# Side-chain substitutions in a minibinder against HisH

The target was the bacterial imidazole glycerol phosphate synthase subunit HisH.

Target sequence: MSDTVVIVPTGTANTASVVAAFRRAGATPKLAGEANDVEAGDRVVVPGVGSFGAAMSRIDQVGMRAALSERIDEGRPTLAICLGLQLLCTASEESPGQSGLGLVPETVTRFDDDVRVPQLGWNMVEPERGSRFLTPGWAYFANSYRLCRIPQGWVGATTDYGGRFVSALERGDVLACQFHPELSSAWGAGVLERWLTATSW

Starting binder sequence: SKPKLYAQRMREKFAEYIKLPETKEEFKKAKSEEEFIFVFMELQAFVLKEHFTKEQREIYLRNSGGPHELLEFAKELVNS

This is the structural model for those sequences.
């Protein structure tokens, strides 16, 4: 297994921070140029901040939807960050009419108005038994929308912000997190390192 | 109190860094509220790393009640 990490060009602002975090962890990040880079890549990362609809439109524009969907469905090494977790879902209230990858049969919904929106700041991640990549710890969140249920067939982690929501999902060598491990200090670096090490499978 | 001291340090460092043209330009490149918040998060994570010890970060994170207030302050600084 090479040390290469293929970064999907979702066109969002966190790409540089993701690249930097992987370089610090000893990996070689490279931007994907075409669908084959996603199909053939040893490790693929889906970064994302911004709108669900804009990110899905960009993925469609660069022709990577099918490659991502198949890769993730097969449980092959994939890390989805923040918005990237939401893209696994069928839909989002943020972008009515735009379909996600449809691997998680849920709609991402906005936090209720009884909390400040977006959630902004550090909050505790509580992984289920069987998590391969996570320990309990503080992660940096900035999200207005969230997944409310751990889907069948996935190991999840939860966080409490005006109620419990899904802060991470794991299946095979796929890790999807609502938080930003690239900005979550030593805890976040540990998540990236564990995913890099374990995805030599 | 230490939490108030650390909150003030964070605000002072935000003001200092956002005056730098490169930093202000990164905020101005944002195409959405979410992208602006991401630049904000990058700056806060950077300030915590460079200007807080491990112990100070822990105290700050447990007791910081105001990331939204700091975000609004950042918006004012970028648009001034």
């Amino acid at each position: 297994m090479s040390d290469t990490v293929v970064i999907v060009p979702t066109g969002t602002a966190n790409t540089a921070s993701v690249v930097a975090a992987f370089r610090r962890a000893g990996a070689t990040p490279k931007l994907a140029g075409e669908a084959n880079d996603v199909e053939a890549g040893d490790r693929v990362v889906v970064p994302g901040v911004g709108s669900f609809g804009a990110a899905m439109s960009r993925i469609d524009q660069v022709g990577m939807r099918a490659a991502l969907s198949e890769r993730i469905d097969e449980g092959r090494p994939t890390l989805a960050i923040c918005l990237g977790l939401q893209l696994l879902c069928t839909a989002s209230e943020e972008s009515p009419g735009q379909s996600g990858l449809g691997l998680v049969p849920e709609t991402v919904t906005r936090f209720d108005d009884d909390v400040r929106v977006p959630q902004l700041g550090w909050n505790m991640v509580e992984p289920e038994r069987g998590s391969r990549f996570l320990t309990p710890g503080w992660a940096y969140f900035a999200n207005s929308y969230r997944l409310c249920r751990i889907p069948q067939g996935w190991v999840g982690a939860t966080t409490d912000y005006g109620g419990r929501f899904v802060s991470a999902l794991e299946r095979g060598d796929v890790l999807a997190c609502q938080f930003h491990p690239e900005l979550s200090s030593a805890w976040g670096a540990g998540v990236l390192e564990r995913w890099l090490t374990a995805t030599s499978w | 109190s230490k939490p108030k001291l650390y909150a003030q340090r964070m605000r002072e460092k935000f003001a200092e860094y956002i005056k730098l043209p490169e930093t202000k330009e990164e905020f101005k490149k944002a195409k959405s509220e979410e992208e602006f918040i991401f630049v904000f998060m990058e700056l806060q994570a950077f300030v915590l790393k460079e200007h807080f010890t491990k112990e100070q970060r822990e105290i700050y994170l447990r007791n910081s009640g105001g990331p939204h207030e700091l975000l609004e302050f950042a918006k004012e600084l970028v648009n001034s």

All structures and binding effects described here were predicted by computation, and none was measured.

## Round 1: M41V

Binder M41, in helix 3, lay against target Y140, A142, H180 and L183. M41V was predicted to impair binding severely, and the starting design remained the baseline. The variant could not be placed reliably on the target. A short, β-branched valine presumably could not fill the space reached by the long, flexible methionine.

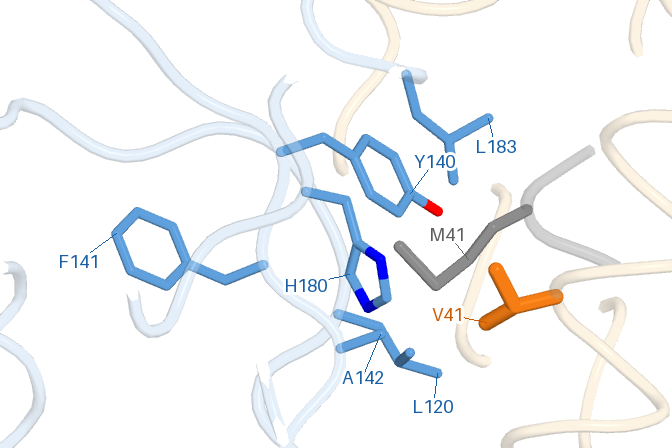
M41V beside target Y140, A142, H180 and L183, with the old side chain in gray, the new one in orange and target residues in blue. Each close-up shows one of several predicted models, with close polar atoms joined by dashes; a bond that most other predictions lack is treated as absent in the text.

## Round 2: F38Y

Binder F38, in helix 3, was surrounded by target A13, N14, S17, V49, H180 and L183. As modelled, F38Y left the binder holding the target more tightly, and it entered the baseline. Tyrosine kept all of these contacts and added a hydrogen bond to target E182. The gain likely came from the hydroxyl finding a polar partner while the ring's fit was preserved.

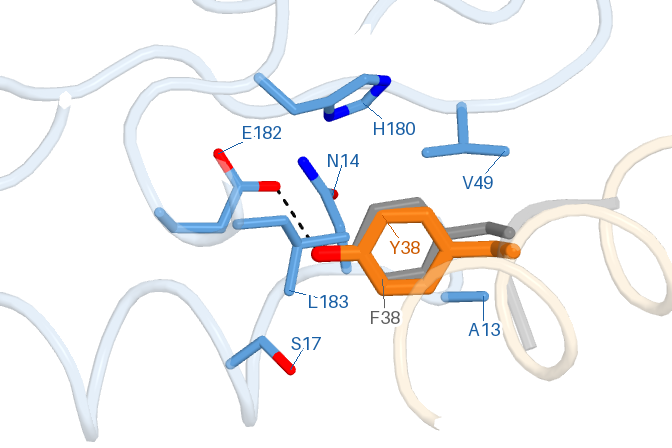
F38Y among target A13, N14, S17, V49, H180, E182 and L183.

## Round 3: F40W+M41D

In binder helix 3, F40 touched target L120, while M41 met target L120, Y140, A142, H180 and L183. The prediction marked F40W+M41D as a far worse binder, and the baseline stood. No dependable bound arrangement emerged. Burying aspartate's charge in a largely nonpolar site was a plausible cause, although its effect could not be separated from that of the bulkier tryptophan.

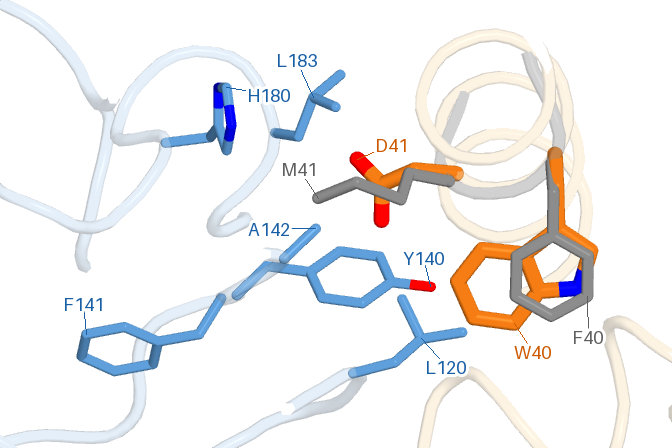
F40W+M41D laid onto the earlier design's pose, near target L120, Y140, A142, H180 and L183.

## Round 4: A45N

Binder A45, in helix 3, rested against target L183. Were the binder to take on A45N, the expected result would be essentially no change in binding, so the substitution was not kept. Asparagine still touched L183 and formed no hydrogen bond to the target. The site apparently had room for an amide but did not reward it.

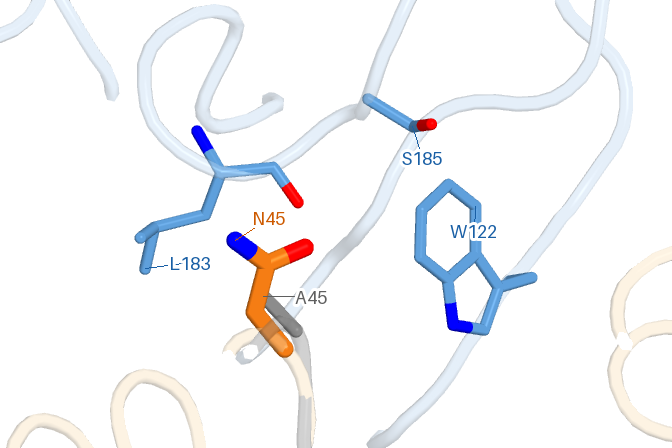
A45N near target W122, L183 and S185.

## Round 5: E42A

Binder E42, in helix 3, hydrogen-bonded to target S17 and leaned on target L183. On this prediction, E42A would make binding weaker, and E42 was retained. Alanine lost the hydrogen bond and only grazed L183. Both the polar tip and the length of glutamate therefore seemed useful, although shortening it removed the two together.

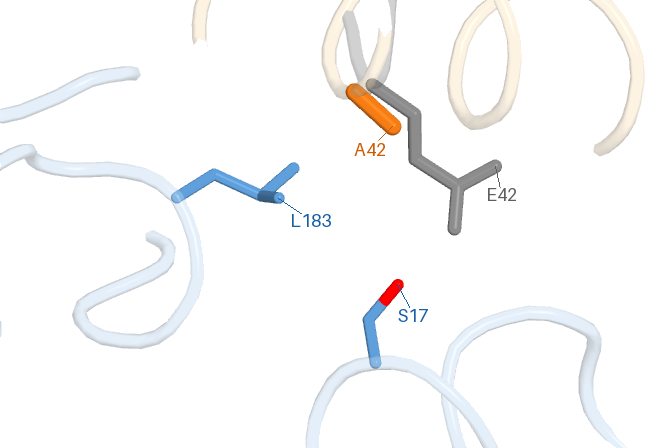
E42A beside target S17 and L183.

## Round 6: Q44L

Binder Q44, in helix 3, lay against target Y140 and hydrogen-bonded to it. Q44L was computed to weaken binding greatly and was set aside. Leucine, whose side chain cannot form that bond, made only marginal contact with Y140. Binder M41 also lost target H180 and L183, and binder H68 no longer rested against target P118. These wider losses suggested that the glutamine helped to seat the binder as a whole.

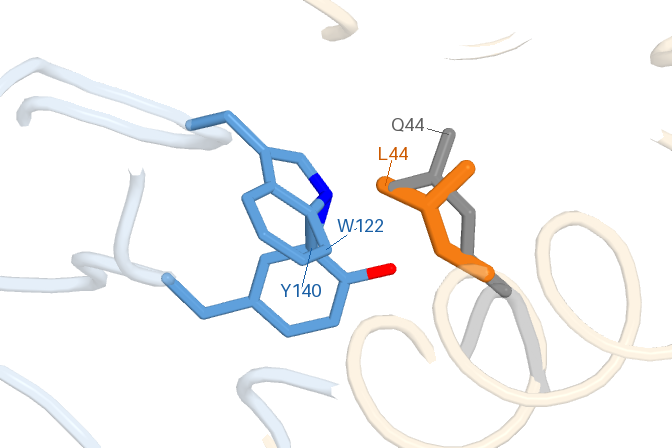
Q44L beside target W122 and Y140.

## Round 7: H68N

Binder H68, in helix 5, contacted target R116, P118 and L120 and hydrogen-bonded to the P118 backbone. In the prediction, H68N left the binder less tightly bound, and the baseline was unchanged. Asparagine kept only the R116 contact. Although it can also donate hydrogen bonds, it likely lacked the reach and flat surface that the imidazole ring offered this stretch of the target.

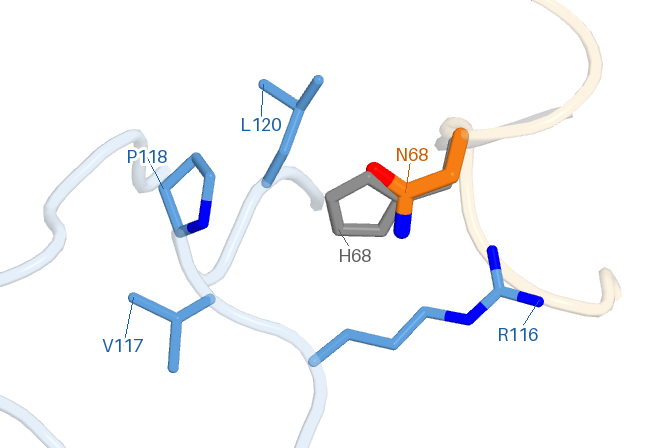
H68N beside target R116, V117, P118 and L120.

## Round 8: L61E

Binder L61, in helix 4, touched target W122. L61E was predicted to give a better binder and was carried forward. Glutamate stayed against W122 and added a hydrogen bond to it. Binder Q44 and Y60 also gained contact with W122, and binder R62 with target W138. The carboxylate plausibly accepted a bond from the indole NH, drawing helix 4 closer to the target.

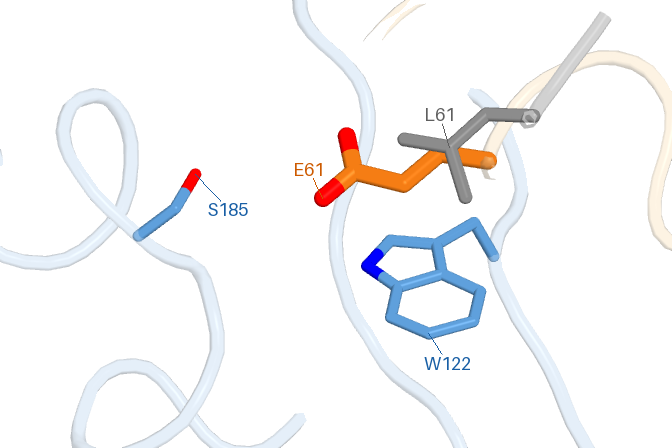
L61E near target W122 and S185.

## Round 9: L71Y

Binder L71, in helix 5, sat against target L120. Adopting L71Y was predicted to bring a loss of binding strength, so leucine stayed. Tyrosine reached no new partner beyond L120. Meanwhile, binder H68 lost its close fit against target P118, and binder K49 came near the similarly charged target R24. The larger ring may have shifted the binder without giving anything in return.

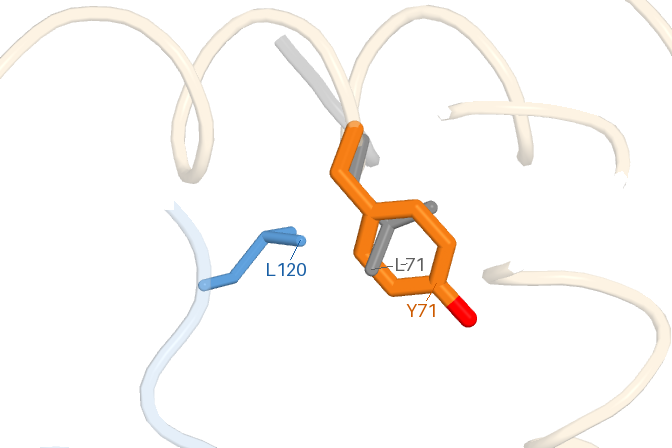
L71Y beside target L120.

## Round 10: E34D

Binder E34, in helix 3, touched target G50 and lay near the negative charge of target E94. As modelled, E34D would make binding little different, and it was not adopted. Aspartate preserved both the G50 contact and the proximity to E94, which likely explained why shortening the side chain mattered so little.

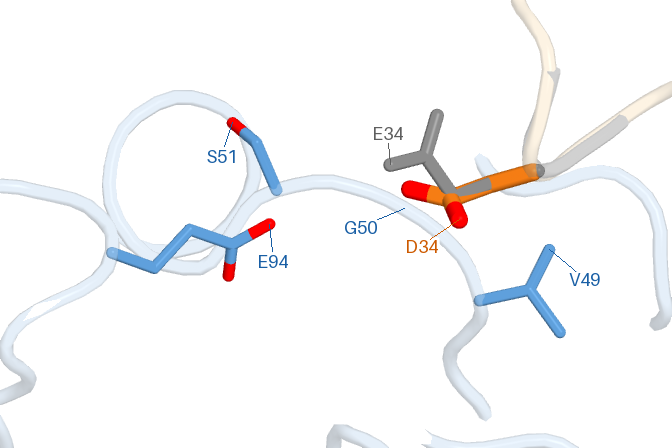
E34D near target V49, G50, S51 and E94.

## Round 11: F14V+P67Q

Binder F14, in helix 1, had no persistent contact with the target, whereas P67, in helix 5, touched target L120. F14V+P67Q was predicted to improve binding, and both substitutions joined the baseline. V14 likewise had no lasting target partner, while Q67 kept L120 and hydrogen-bonded to target Y140. Binder S64 gained a hydrogen bond to the target W122 backbone and binder R57 reached target S185, although binder K49 approached target R24. The new glutamine bond offered the most direct explanation, but neither substitution was tested alone.

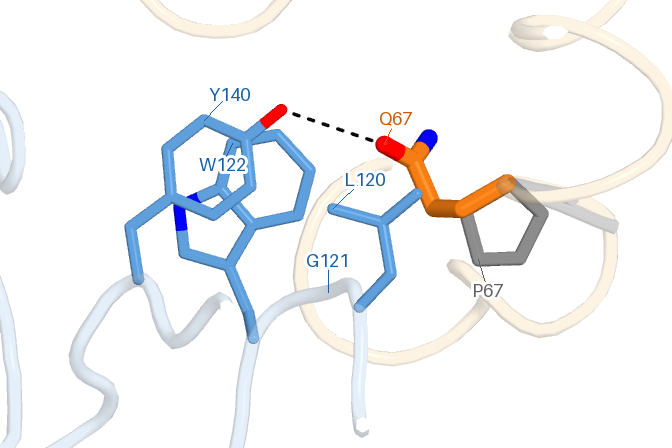
P67Q near target L120, G121, W122 and Y140.

## Round 12: E34P

Binder E34 still lay against target G50, close to target E94. Were the binder to carry E34P, its computed binding would be about the same, and the baseline kept glutamate. Proline maintained the G50 contact and removed the pairing of negative charges. Either that repulsion was minor, or its relief was offset by a cost of placing proline in helix 3.

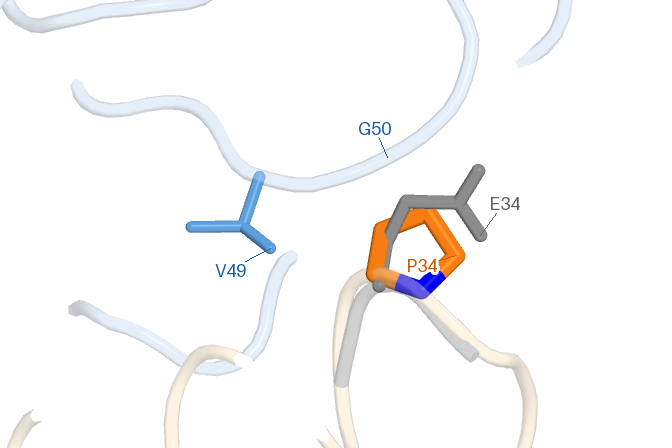
E34P beside target V49 and G50.

## Round 13: E42H+A45K

In binder helix 3, E42 hydrogen-bonded to target S17, and both E42 and A45 touched target L183. According to the prediction, E42H+A45K would weaken binding, and neither was kept. Those contacts survived, and K45 added a hydrogen bond to the target E182 backbone, but its positive charge lay near target R24. Binder Q44 lost target W122 and binder R57 lost target S185, while binder K49 was no longer near R24. Repulsion at K45 and the lost contacts may have outweighed the new bond, though a cost from H42 could not be excluded.

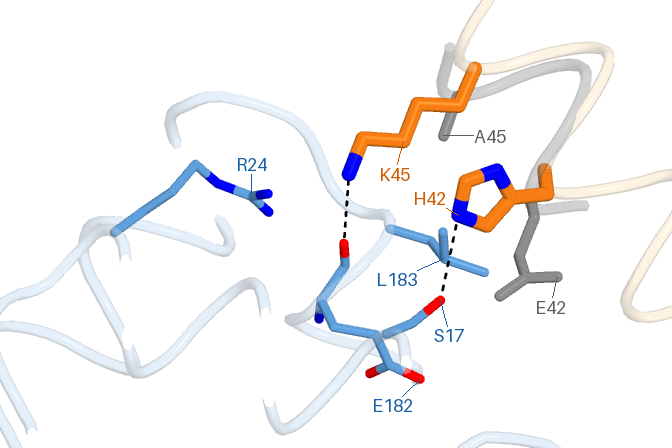
E42H+A45K near target S17, R24, E182 and L183.

## Round 14: Y38A

Binder Y38, in helix 3, contacted target A13, N14, S17, V49, H180 and L183 and hydrogen-bonded to target E182. Y38A loosened the binder's predicted hold, and tyrosine was retained. Alanine merely brushed A13 and V49. Binder E35 also lost A13, and binder E42 and A45 lost L183. A new hydrogen bond from binder E42 to target N14 and a contact between binder Q67 and target G121 apparently could not make up for the missing ring.

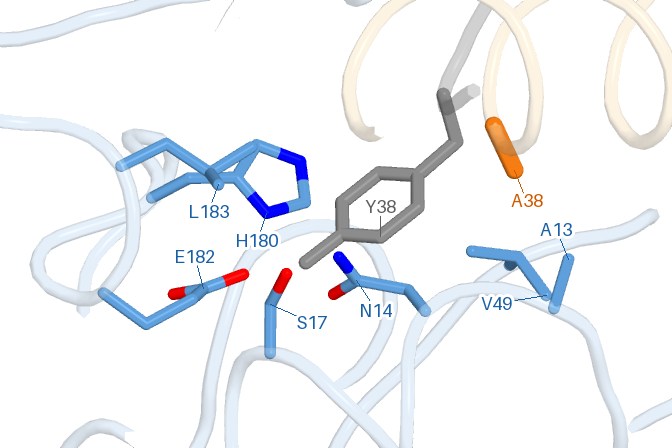
Y38A among target A13, N14, S17, V49, H180, E182 and L183.

## Round 15: Q67F+L71W

In binder helix 5, Q67 and L71 both touched target L120, and Q67 hydrogen-bonded to target Y140. The prediction classed Q67F+L71W as a worse binder, and the pair was not carried forward. F67 lay against target L120, G121 and W122, and W71 still met L120. However, the Y140 bond disappeared, binder S64 lost its contact with W122 and its bond to that residue's backbone, and binder A45 lost target L183. Added aromatic surface seemed a poor exchange for these interactions, although the share of each substitution was unresolved.

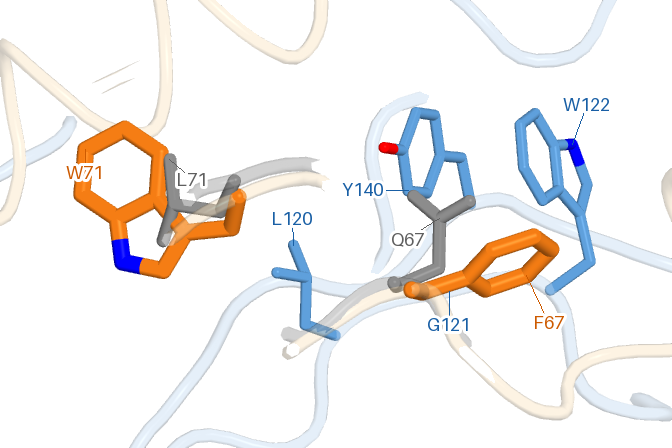
Q67F+L71W near target L120, G121, W122 and Y140.

## Final design and target preferences

The best design carried F14V+F38Y+L61E+P67Q. It was predicted to bind far better than the starting design, and its interface was modelled with confidence.

Final binder sequence: SKPKLYAQRMREKVAEYIKLPETKEEFKKAKSEEEFIYVFMELQAFVLKEHFTKEQREIYERNSGGQHELLEFAKELVNS

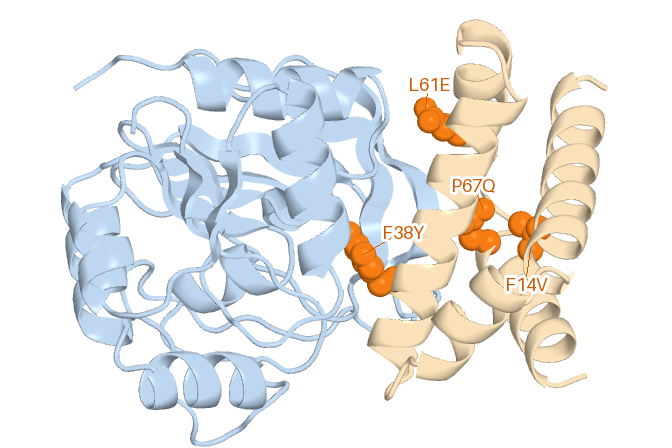
The final complex, with the target in pale blue, the binder in pale orange and side chains that differ from the start as orange spheres.

The predictions favored an interface centered on binder helix 3. Position 38 did best with tyrosine, whose ring filled a broad site while its hydroxyl reached target E182. Position 41 suited a long, flexible, nonpolar methionine. Glutamine at 44 and glutamate at 42 supplied hydrogen bonds to target Y140 and S17, respectively.

Around this core, the predictions favored side chains that combined close contact with hydrogen bonding. These were binder H68 at target P118, binder Q67 at target Y140 (introduced together with F14V), and binder E61 at target W122, although the E61 bond was absent from the final model. Leucine sufficed at binder position 71. Position 34 tolerated aspartate or proline, and position 45 asparagine, without predicted gain.

The predictions argued most strongly against valine at 41, leucine at 44 and the pair F40W+M41D. They also disfavored shortening the side chains at 38, 42 or 68, and variants that put bulky aromatics at 67 and 71 or a lysine at 45, near target R24.